Researcher: The target is an SRPBCC family protein from an unclassified Streptomyces, possibly just one domain of it: MARQLRPVELEFVDNAPIRLVFSAQVTAVPSAVYAALAEDVEGLPDWFTAVTAARSTDGGAGREVRLKGGTVFTERILAKEPDSRYAYRIEQTNAPGLRALLEEWRITATPTGSRIRWTFAADGPAPLRLALRLGRAGLGRAFRDAVRNLDRRLAGSGTP

The starting design is a 66-residue minibinder: DDEEDEDEELDYLKNDLFGAIGIVVYLMGGGDDVHDLAEEAKEAIENAEDEKEAIAAFEKFVSAFQ

This is the structural model for those sequences.
């Protein structure tokens, strides 16, 4: 059953009770990474494999993201800074216990491509906080695998 | 005038544990092995008779990803 979450703003990325930051290097340039995140929303399942379907809503002001296992996130886009920053909060979800969630992607140019930083900022129950503390190394490996999938996809998607 | 309070507290804990498992599966990329472990953990948590059993099942799940 979908619930309305607390409508947090961008500053939550810095003050959330639960906060994970993941970082990885890719060979794709910042514009390609940004386009995959902010423009090719329906392509999300092709590289972020927890996602089974994603679509842009409200003319680009929102997204709907469906996950393996049946979780749905209804999202409001809070930042669209080309080639640099894409951030959204979850407005509604059927995920039990979650009270607030904001995710931020930052992209910076590097000599060999881009560095991607993904911040997961949340408010939720103590078991969630414990799981994220204990599993941090495994979560970091999973993030790097997803980013590797993205980089492979972007290397294969040239214009004819 | 009954013992429903203990059952309600356990049900609230189970709900929080299910939610936490779902977020971990999301952050782990949703692979079949993490999904299978999550379903095993949810089943064990659903069958738990007290908070200690439920938490132990949850910790077993989390430890698989350290």
């Amino acid at each position: 059953m979908a619930r309305q979450l607390r409508p947090v703003e961008l500053e939550f990325v810095d003050n959330a009770p639960i906060r994970l930051v993941f970082s990885a290097q890719v060979t794709a340039v910042p514009s390609a990474v940004y386009a995959a995140l902010a423009e090719d929303v329906e392509g999300l399942p092709d590289w972020f494999t927890a996602v089974t379907a994603a679509r842009s809503t409200d003319g680009g002001a929102g997204r709907e993201v469906r996950l393996k296992g049946g979780t749905v996130f209804t999202e409001r886009i809070l930042a669209k800074e080309p080639d640099s920053r894409y951030a959204y909060r979850i407005e509604q979800t059927n995920a039990p216990g979650l009270r607030a969630l904001l995710e931020e992607w930052r992209i910076t140019a590097t000599p060999t491509g881009s560095r991607i930083r993904w911040t997961f900022a949340a408010d939720g129950p103590a078991p969630l906080r414990l799981a994220l503390r204990l599993g941090r190394a495994g979560l970091g490996r999973a993030f790097r695998d997803a980013v590797r999938n993205l980089d492979r996809r972007l290397a294969g998607s040239g214009t004819p | 005038d009954d013992e429903e309070d203990e059952d309600e507290e356990l049900d609230y804990l189970k709900n929080d544990l299910f939610g936490a498992i779902g977020i971990v599966v999301y952050l782990m990329g949703g692979g079949d092995d993490v999904h299978d472990l999550a379903e095993e953990a949810k089943e064990a948590i659903e069958n738990a008779e007290d908070e200690k059993e439920a938490i132990a099942a949850f910790e077993k799940f989390v430890s698989a990803f350290q």

How does it sit?

Modeller: The binder's first helix lies against a largely hydrophobic surface, reaching strand residues such as the target's Trp118 and Phe120. The following loop makes backbone hydrogen bonds, and the third helix rests along the target's helix around Ala131. All structures and binding outcomes here are computed, not measured.

Researcher: The first candidate is Met28Ala+Glu59Ile. The binder's Met28 contacts the target's Gly138, Leu139 and Ala142, while Glu59 grazes Leu130.

Modeller: Predicted binding is about the same, so the starting design remains the baseline. Ala28 keeps only faint contact, while Ile59 settles against Leu130. A loss and a gain may cancel.

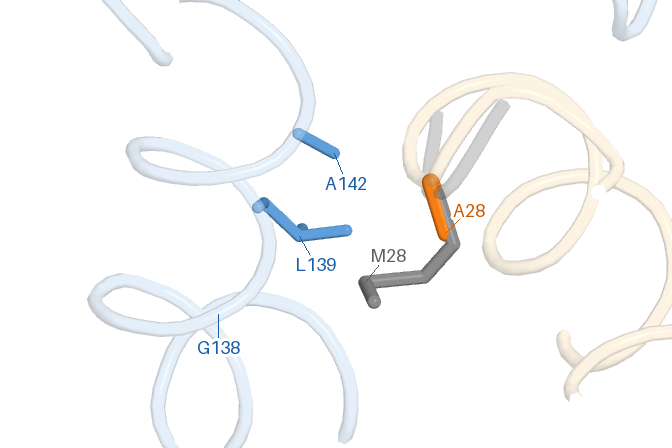
Met28Ala beside the target's Gly138, Leu139 and Ala142, with the old side chain gray, the new one orange and target residues blue. Here and below, any dashes link polar atoms that lie close in one sampled model; the text goes by what most predictions agree on, which may be fewer bonds.

Researcher: What about Ile55Trp? Ile55, in the binder's third helix, has no consistent target contact.

Modeller: Predicted binding is stronger, and this becomes the baseline. Trp55 reaches the target's Pro127 and Leu130, its broad ring probably covering nonpolar surface that isoleucine cannot reach.

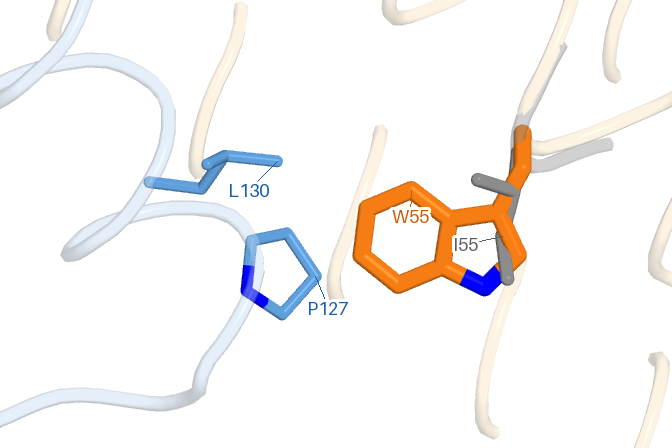
Ile55Trp with the target's Pro127 and Leu130.

Researcher: And Asp16Trp? Asp16, in the first helix, lies against the target's Pro125 and Pro127.

Modeller: Predicted binding is much weaker, with no reliable placement of the binder. Tryptophan may be too bulky beside those prolines.

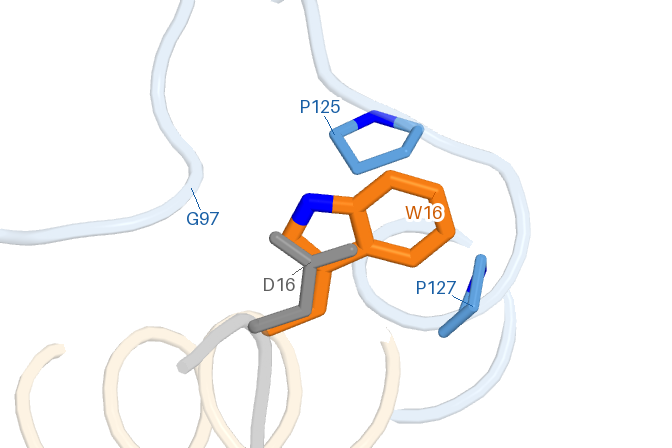
Asp16Trp near the target's Gly97, Pro125 and Pro127.

Researcher: Next is Leu13Met+Leu27Val. Leu13 brushes the target's Pro127, and Leu27 nestles against Trp118, Phe120 and Leu139.

Modeller: The pair gives much weaker predicted binding and an uncertain pose. Shorter valine may underfill that hydrophobic pocket, though neither substitution is isolated.

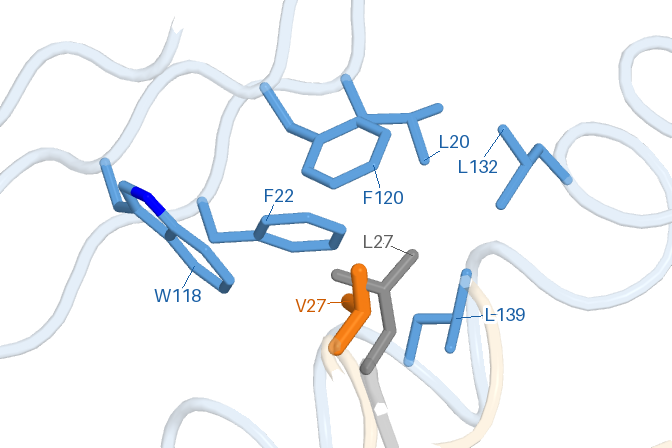
Leu27Val among target residues including Trp118, Phe120 and Leu139.

Researcher: How about Asp16Glu+Met28Ile+Phe65Leu? Asp16 meets the two prolines, Met28 the target's Gly138, Leu139 and Ala142, and Phe65 skims Gly135, Gly138 and Arg141.

Modeller: Predicted binding is much weaker, and no dependable pose emerges. These conservative substitutions still change length or branching, but the responsible one is unclear.

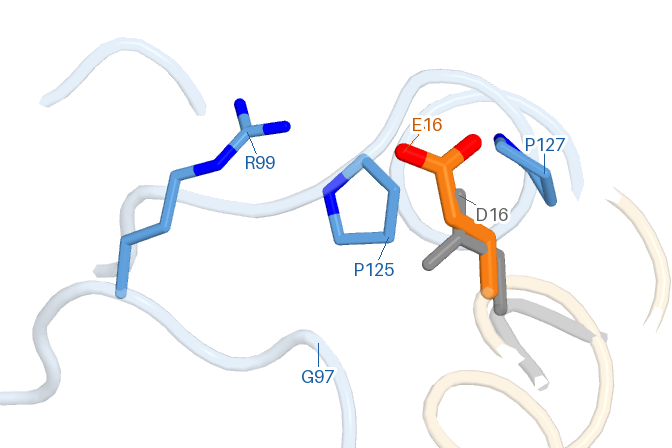
Asp16Glu near the target's Gly97, Arg99, Pro125 and Pro127.

Researcher: Take Tyr26Asn+Gly30Lys. Tyr26 sits among the target's Phe48, Leu67, Phe73 and Phe120 and hydrogen-bonds to Glu103. Gly30's backbone bonds to Lys68.

Modeller: Here predicted binding is much weaker. Neither new residue holds a contact, and the binder shifts, with Leu27 leaving the target's Trp118. Losing the pocket-filling ring is a plausible cause, though Lys30 may also disturb the loop.

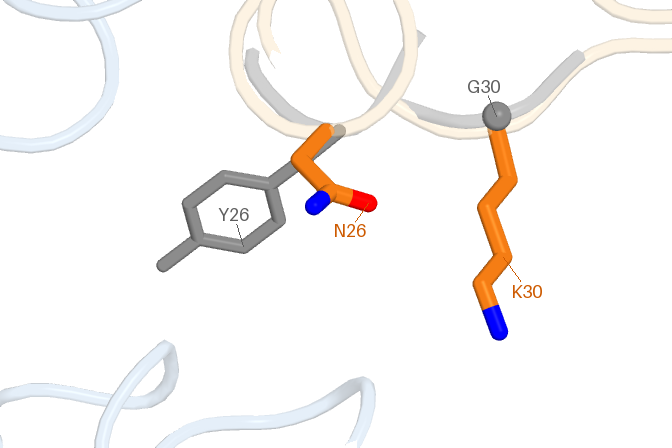
Tyr26Asn+Gly30Lys, with the baseline binder superimposed on the candidate.

Researcher: And Tyr26Glu+Phe65Ile, replacing that same tyrosine and the lightly contacting Phe65?

Modeller: Much weaker binding is predicted. The pose shifts, Glu26 only grazes the target's Leu67 and Lys68, and Ile65 loses contact. A carboxylate probably suits neither the greasy pocket nor its acidic Glu103.

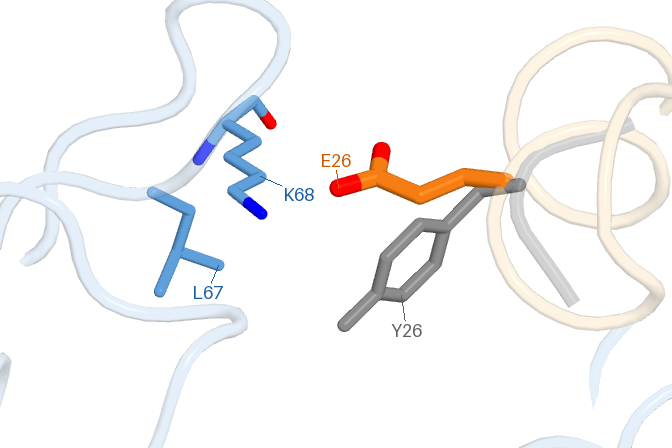
Tyr26Glu with the target's Leu67 and Lys68, the baseline binder superimposed on the candidate.

Researcher: What of Tyr26Phe+Phe65Arg? Tyr26's hydroxyl can bond to the target's Glu103, and Phe65 lies near Arg141.

Modeller: Predicted binding is much weaker, with the pose unresolved. Phenylalanine keeps the ring but cannot make that bond, and Arg65 might repel Arg141. Either could matter.

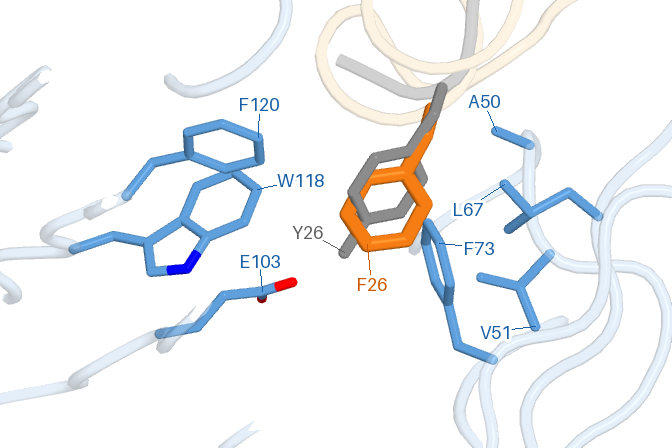
Tyr26Phe among target residues including Phe73, Glu103 and Trp118.

Researcher: Now Leu17Ile+Ile23Leu+Val62Lys. Leu17 touches the target's Pro127, Ile23 touches Phe120 and Leu128, and Val62 touches Ala131 and Leu134.

Modeller: This candidate has much weaker predicted binding and no trustworthy pose. Charged lysine on a nonpolar patch is one suspect, but the two shape changes could contribute.

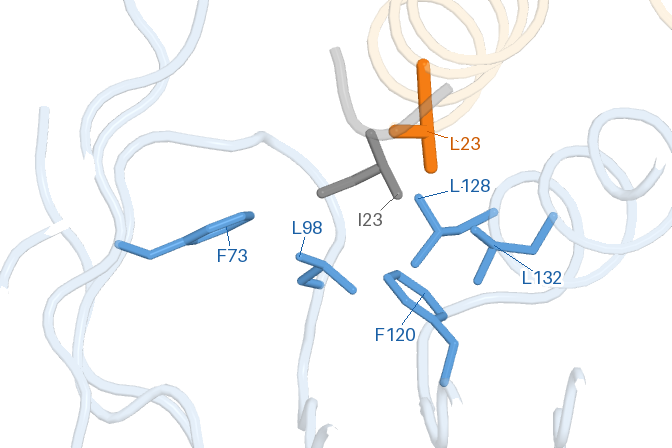
Ile23Leu among target residues including Phe120 and Leu128.

Researcher: Consider Gly29Leu+Phe65Leu. Gly29, in the loop, makes backbone hydrogen bonds to the target's Thr49 and Ala50, while Phe65's contacts are slight.

Modeller: Predicted binding comes out much weaker. Leu29 reaches the target's Phe48, Trp118, Phe143 and Ala146, and Leu65's backbone bonds to Arg141, but the loop's bonds to Thr49, Ala50 and Lys68 disappear. The added packing apparently cannot replace them.

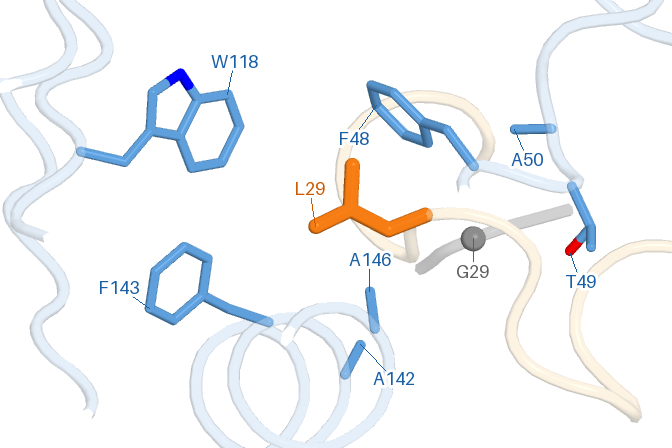
Gly29Leu near target residues including Phe48, Thr49, Ala50 and Trp118.

Researcher: And Phe58Lys? Phe58, in the third helix, covers the target's Pro127 and Ala131.

Modeller: Predicted binding is much weaker, leaving the placement uncertain. That nonpolar patch probably offers nothing to compensate a buried charge.

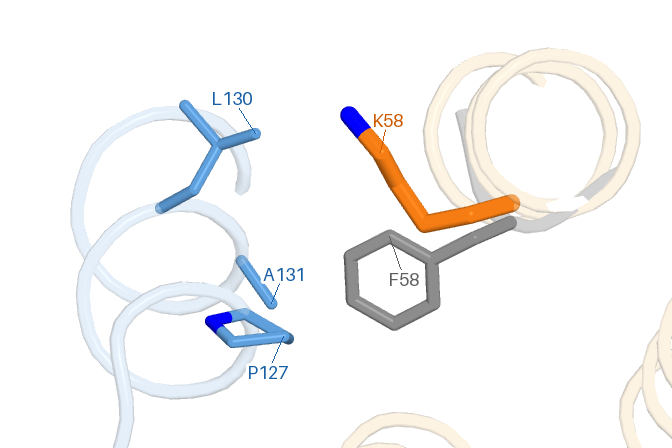
Phe58Lys overlaid on the baseline pose, with the target's Pro127, Leu130 and Ala131.

Researcher: What happens with Ala20Trp? Ala20 tucks against the target's Pro127 and Leu128.

Modeller: It gives much weaker predicted binding, without a credible pose. The first helix likely sits too close here to admit a large ring.

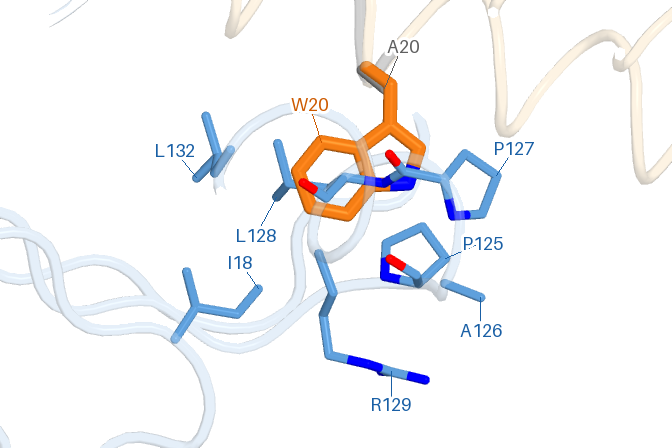
Ala20Trp overlaid on the baseline pose, near target residues including Pro127 and Leu128.

Researcher: Then Phe18Tyr+Phe58Leu? Phe18 has no lasting target contact, and Phe58 meets Pro127 and Ala131.

Modeller: Predicted binding is stronger, and both substitutions enter the baseline. Tyr18 stays off the target and Leu58 keeps both contacts. Trp55 adds the target's Ala126, and Phe65's backbone bonds to Arg141. Smaller leucine may let the helix settle better, but Tyr18's share is unknown.

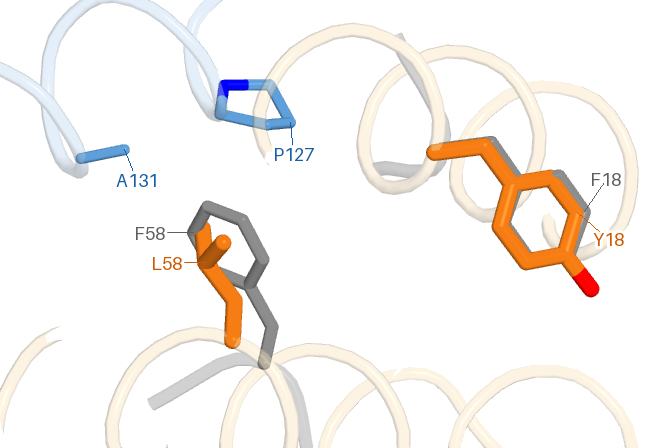
Phe18Tyr+Phe58Leu with the target's Pro127 and Ala131.

Researcher: How does Val24Leu fare? Val24 lightly touches the target's Ala131, Leu132 and Leu139.

Modeller: Predicted binding is much weaker. Leu24 engages all three, but the binder's Leu17 and Ala20 lose Pro127, and Met28 loses Ala142. The extra bulk seems to prop the helix away.

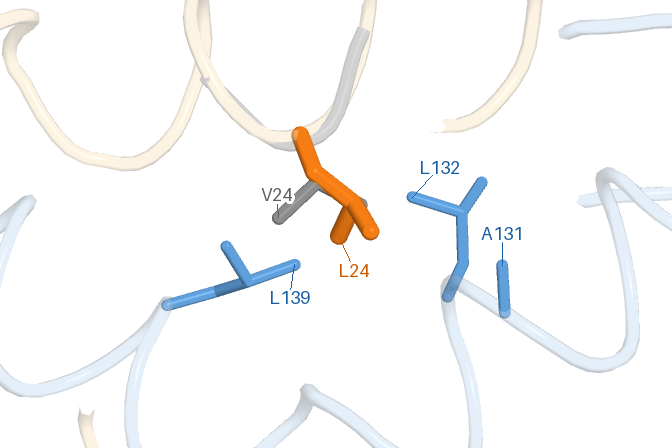
Val24Leu with the target's Ala131, Leu132 and Leu139.

Researcher: What about Leu27Asn+Leu58Asp? Leu27 contacts the target's Trp118, Phe120 and Leu139, and Leu58 contacts Pro127 and Ala131.

Modeller: Weaker binding is predicted, in a different pose. Asn27 meets the target's Thr112, and Asp58 forms a salt bridge with Arg115. Two polar replacements presumably make the original hydrophobic site unattractive.

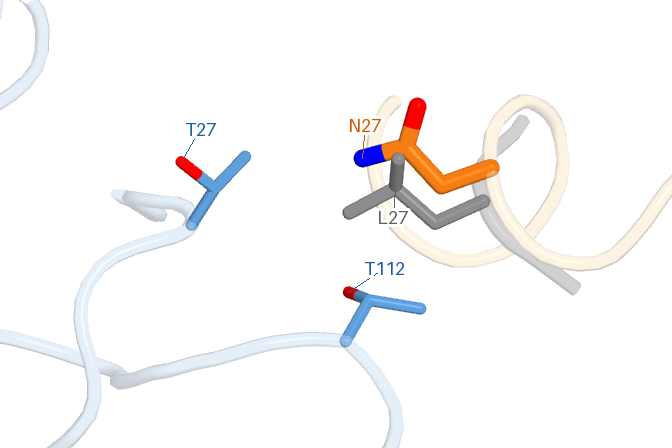
Leu27Asn with the target's Thr27 and Thr112, the baseline binder superimposed on the candidate.

Researcher: Next, Asn15Tyr+Glu59Ile+Val62Ala. Asn15 brushes the target's Pro96 and Gly97, Glu59 brushes Leu130 and Leu134, and Val62 rests on Ala131 and Leu134.

Modeller: Predicted binding is stronger, making this the baseline. Tyr15 lies against Pro96 and hydrogen-bonds to the target's Arg3, Ile59 engages both leucines, and Ala62 keeps valine's partners. Alanine may allow a closer approach, since the binder's Val24 and Met28 gain contacts, but no substitution can take sole credit.

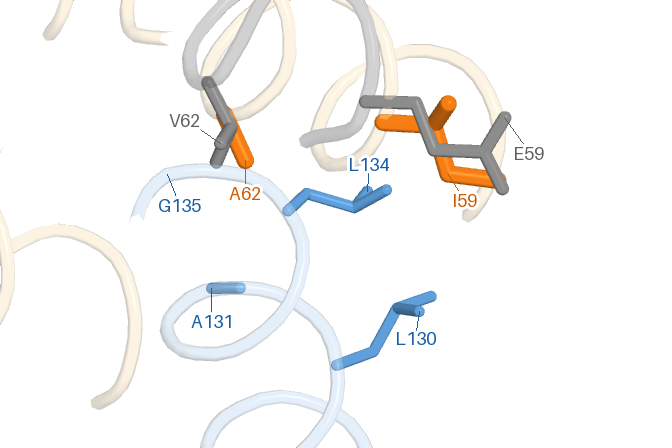
Glu59Ile+Val62Ala with the target's Leu130, Ala131, Leu134 and Gly135.

Researcher: And Leu58Asn, where leucine covers the target's Pro127 and Ala131?

Modeller: Predicted binding is weaker, so the baseline stands. Asn58 hardly reaches either residue, and its polar amide is probably a poor match for them.

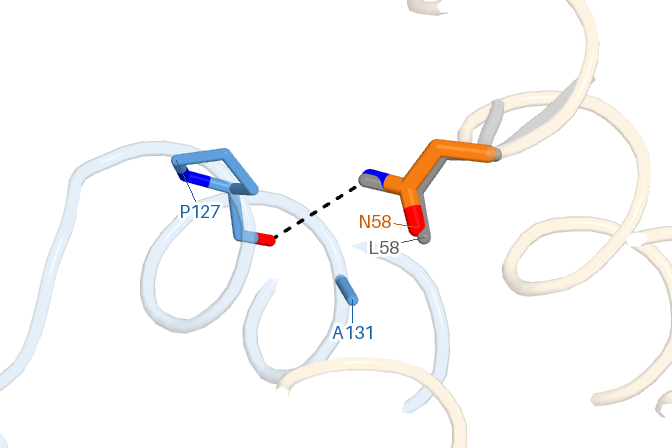
Leu58Asn with the target's Pro127 and Ala131.

Researcher: Which design is best overall?

Modeller: The one carrying Asn15Tyr+Phe18Tyr+Ile55Trp+Phe58Leu+Glu59Ile+Val62Ala, with a confidently modelled interface and much stronger predicted binding than the start: DDEEDEDEELDYLKYDLYGAIGIVVYLMGGGDDVHDLAEEAKEAIENAEDEKEAWAALIKFASAFQ

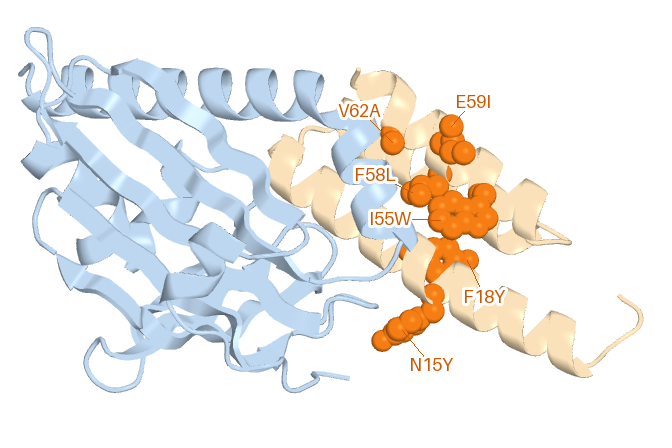
The final complex, with the target pale blue, the binder pale orange and side chains that differ from the start as orange spheres.

Researcher: What does this target want from a binder?

Modeller: The predictions favor keeping the binder's first-helix core: Tyr26 in the aromatic pocket, bonded to the target's Glu103, with hydrophobic Ile23 and Leu27 alongside. Glycines at 29 and 30 preserve the loop's backbone bonds. The evidence for these comes from combined substitutions.

On the third helix, they favor nonpolar cover of the target's Pro127, Leu130, Ala131 and Leu134, through large Trp55, medium Leu58 and Ile59, and small Ala62. Tyr15 adds an edge contact in the best combination.

They disfavor extra bulk at binder positions 16, 20 and 24, polar or charged side chains at 58, and gaining local contacts at the expense of the surrounding fit.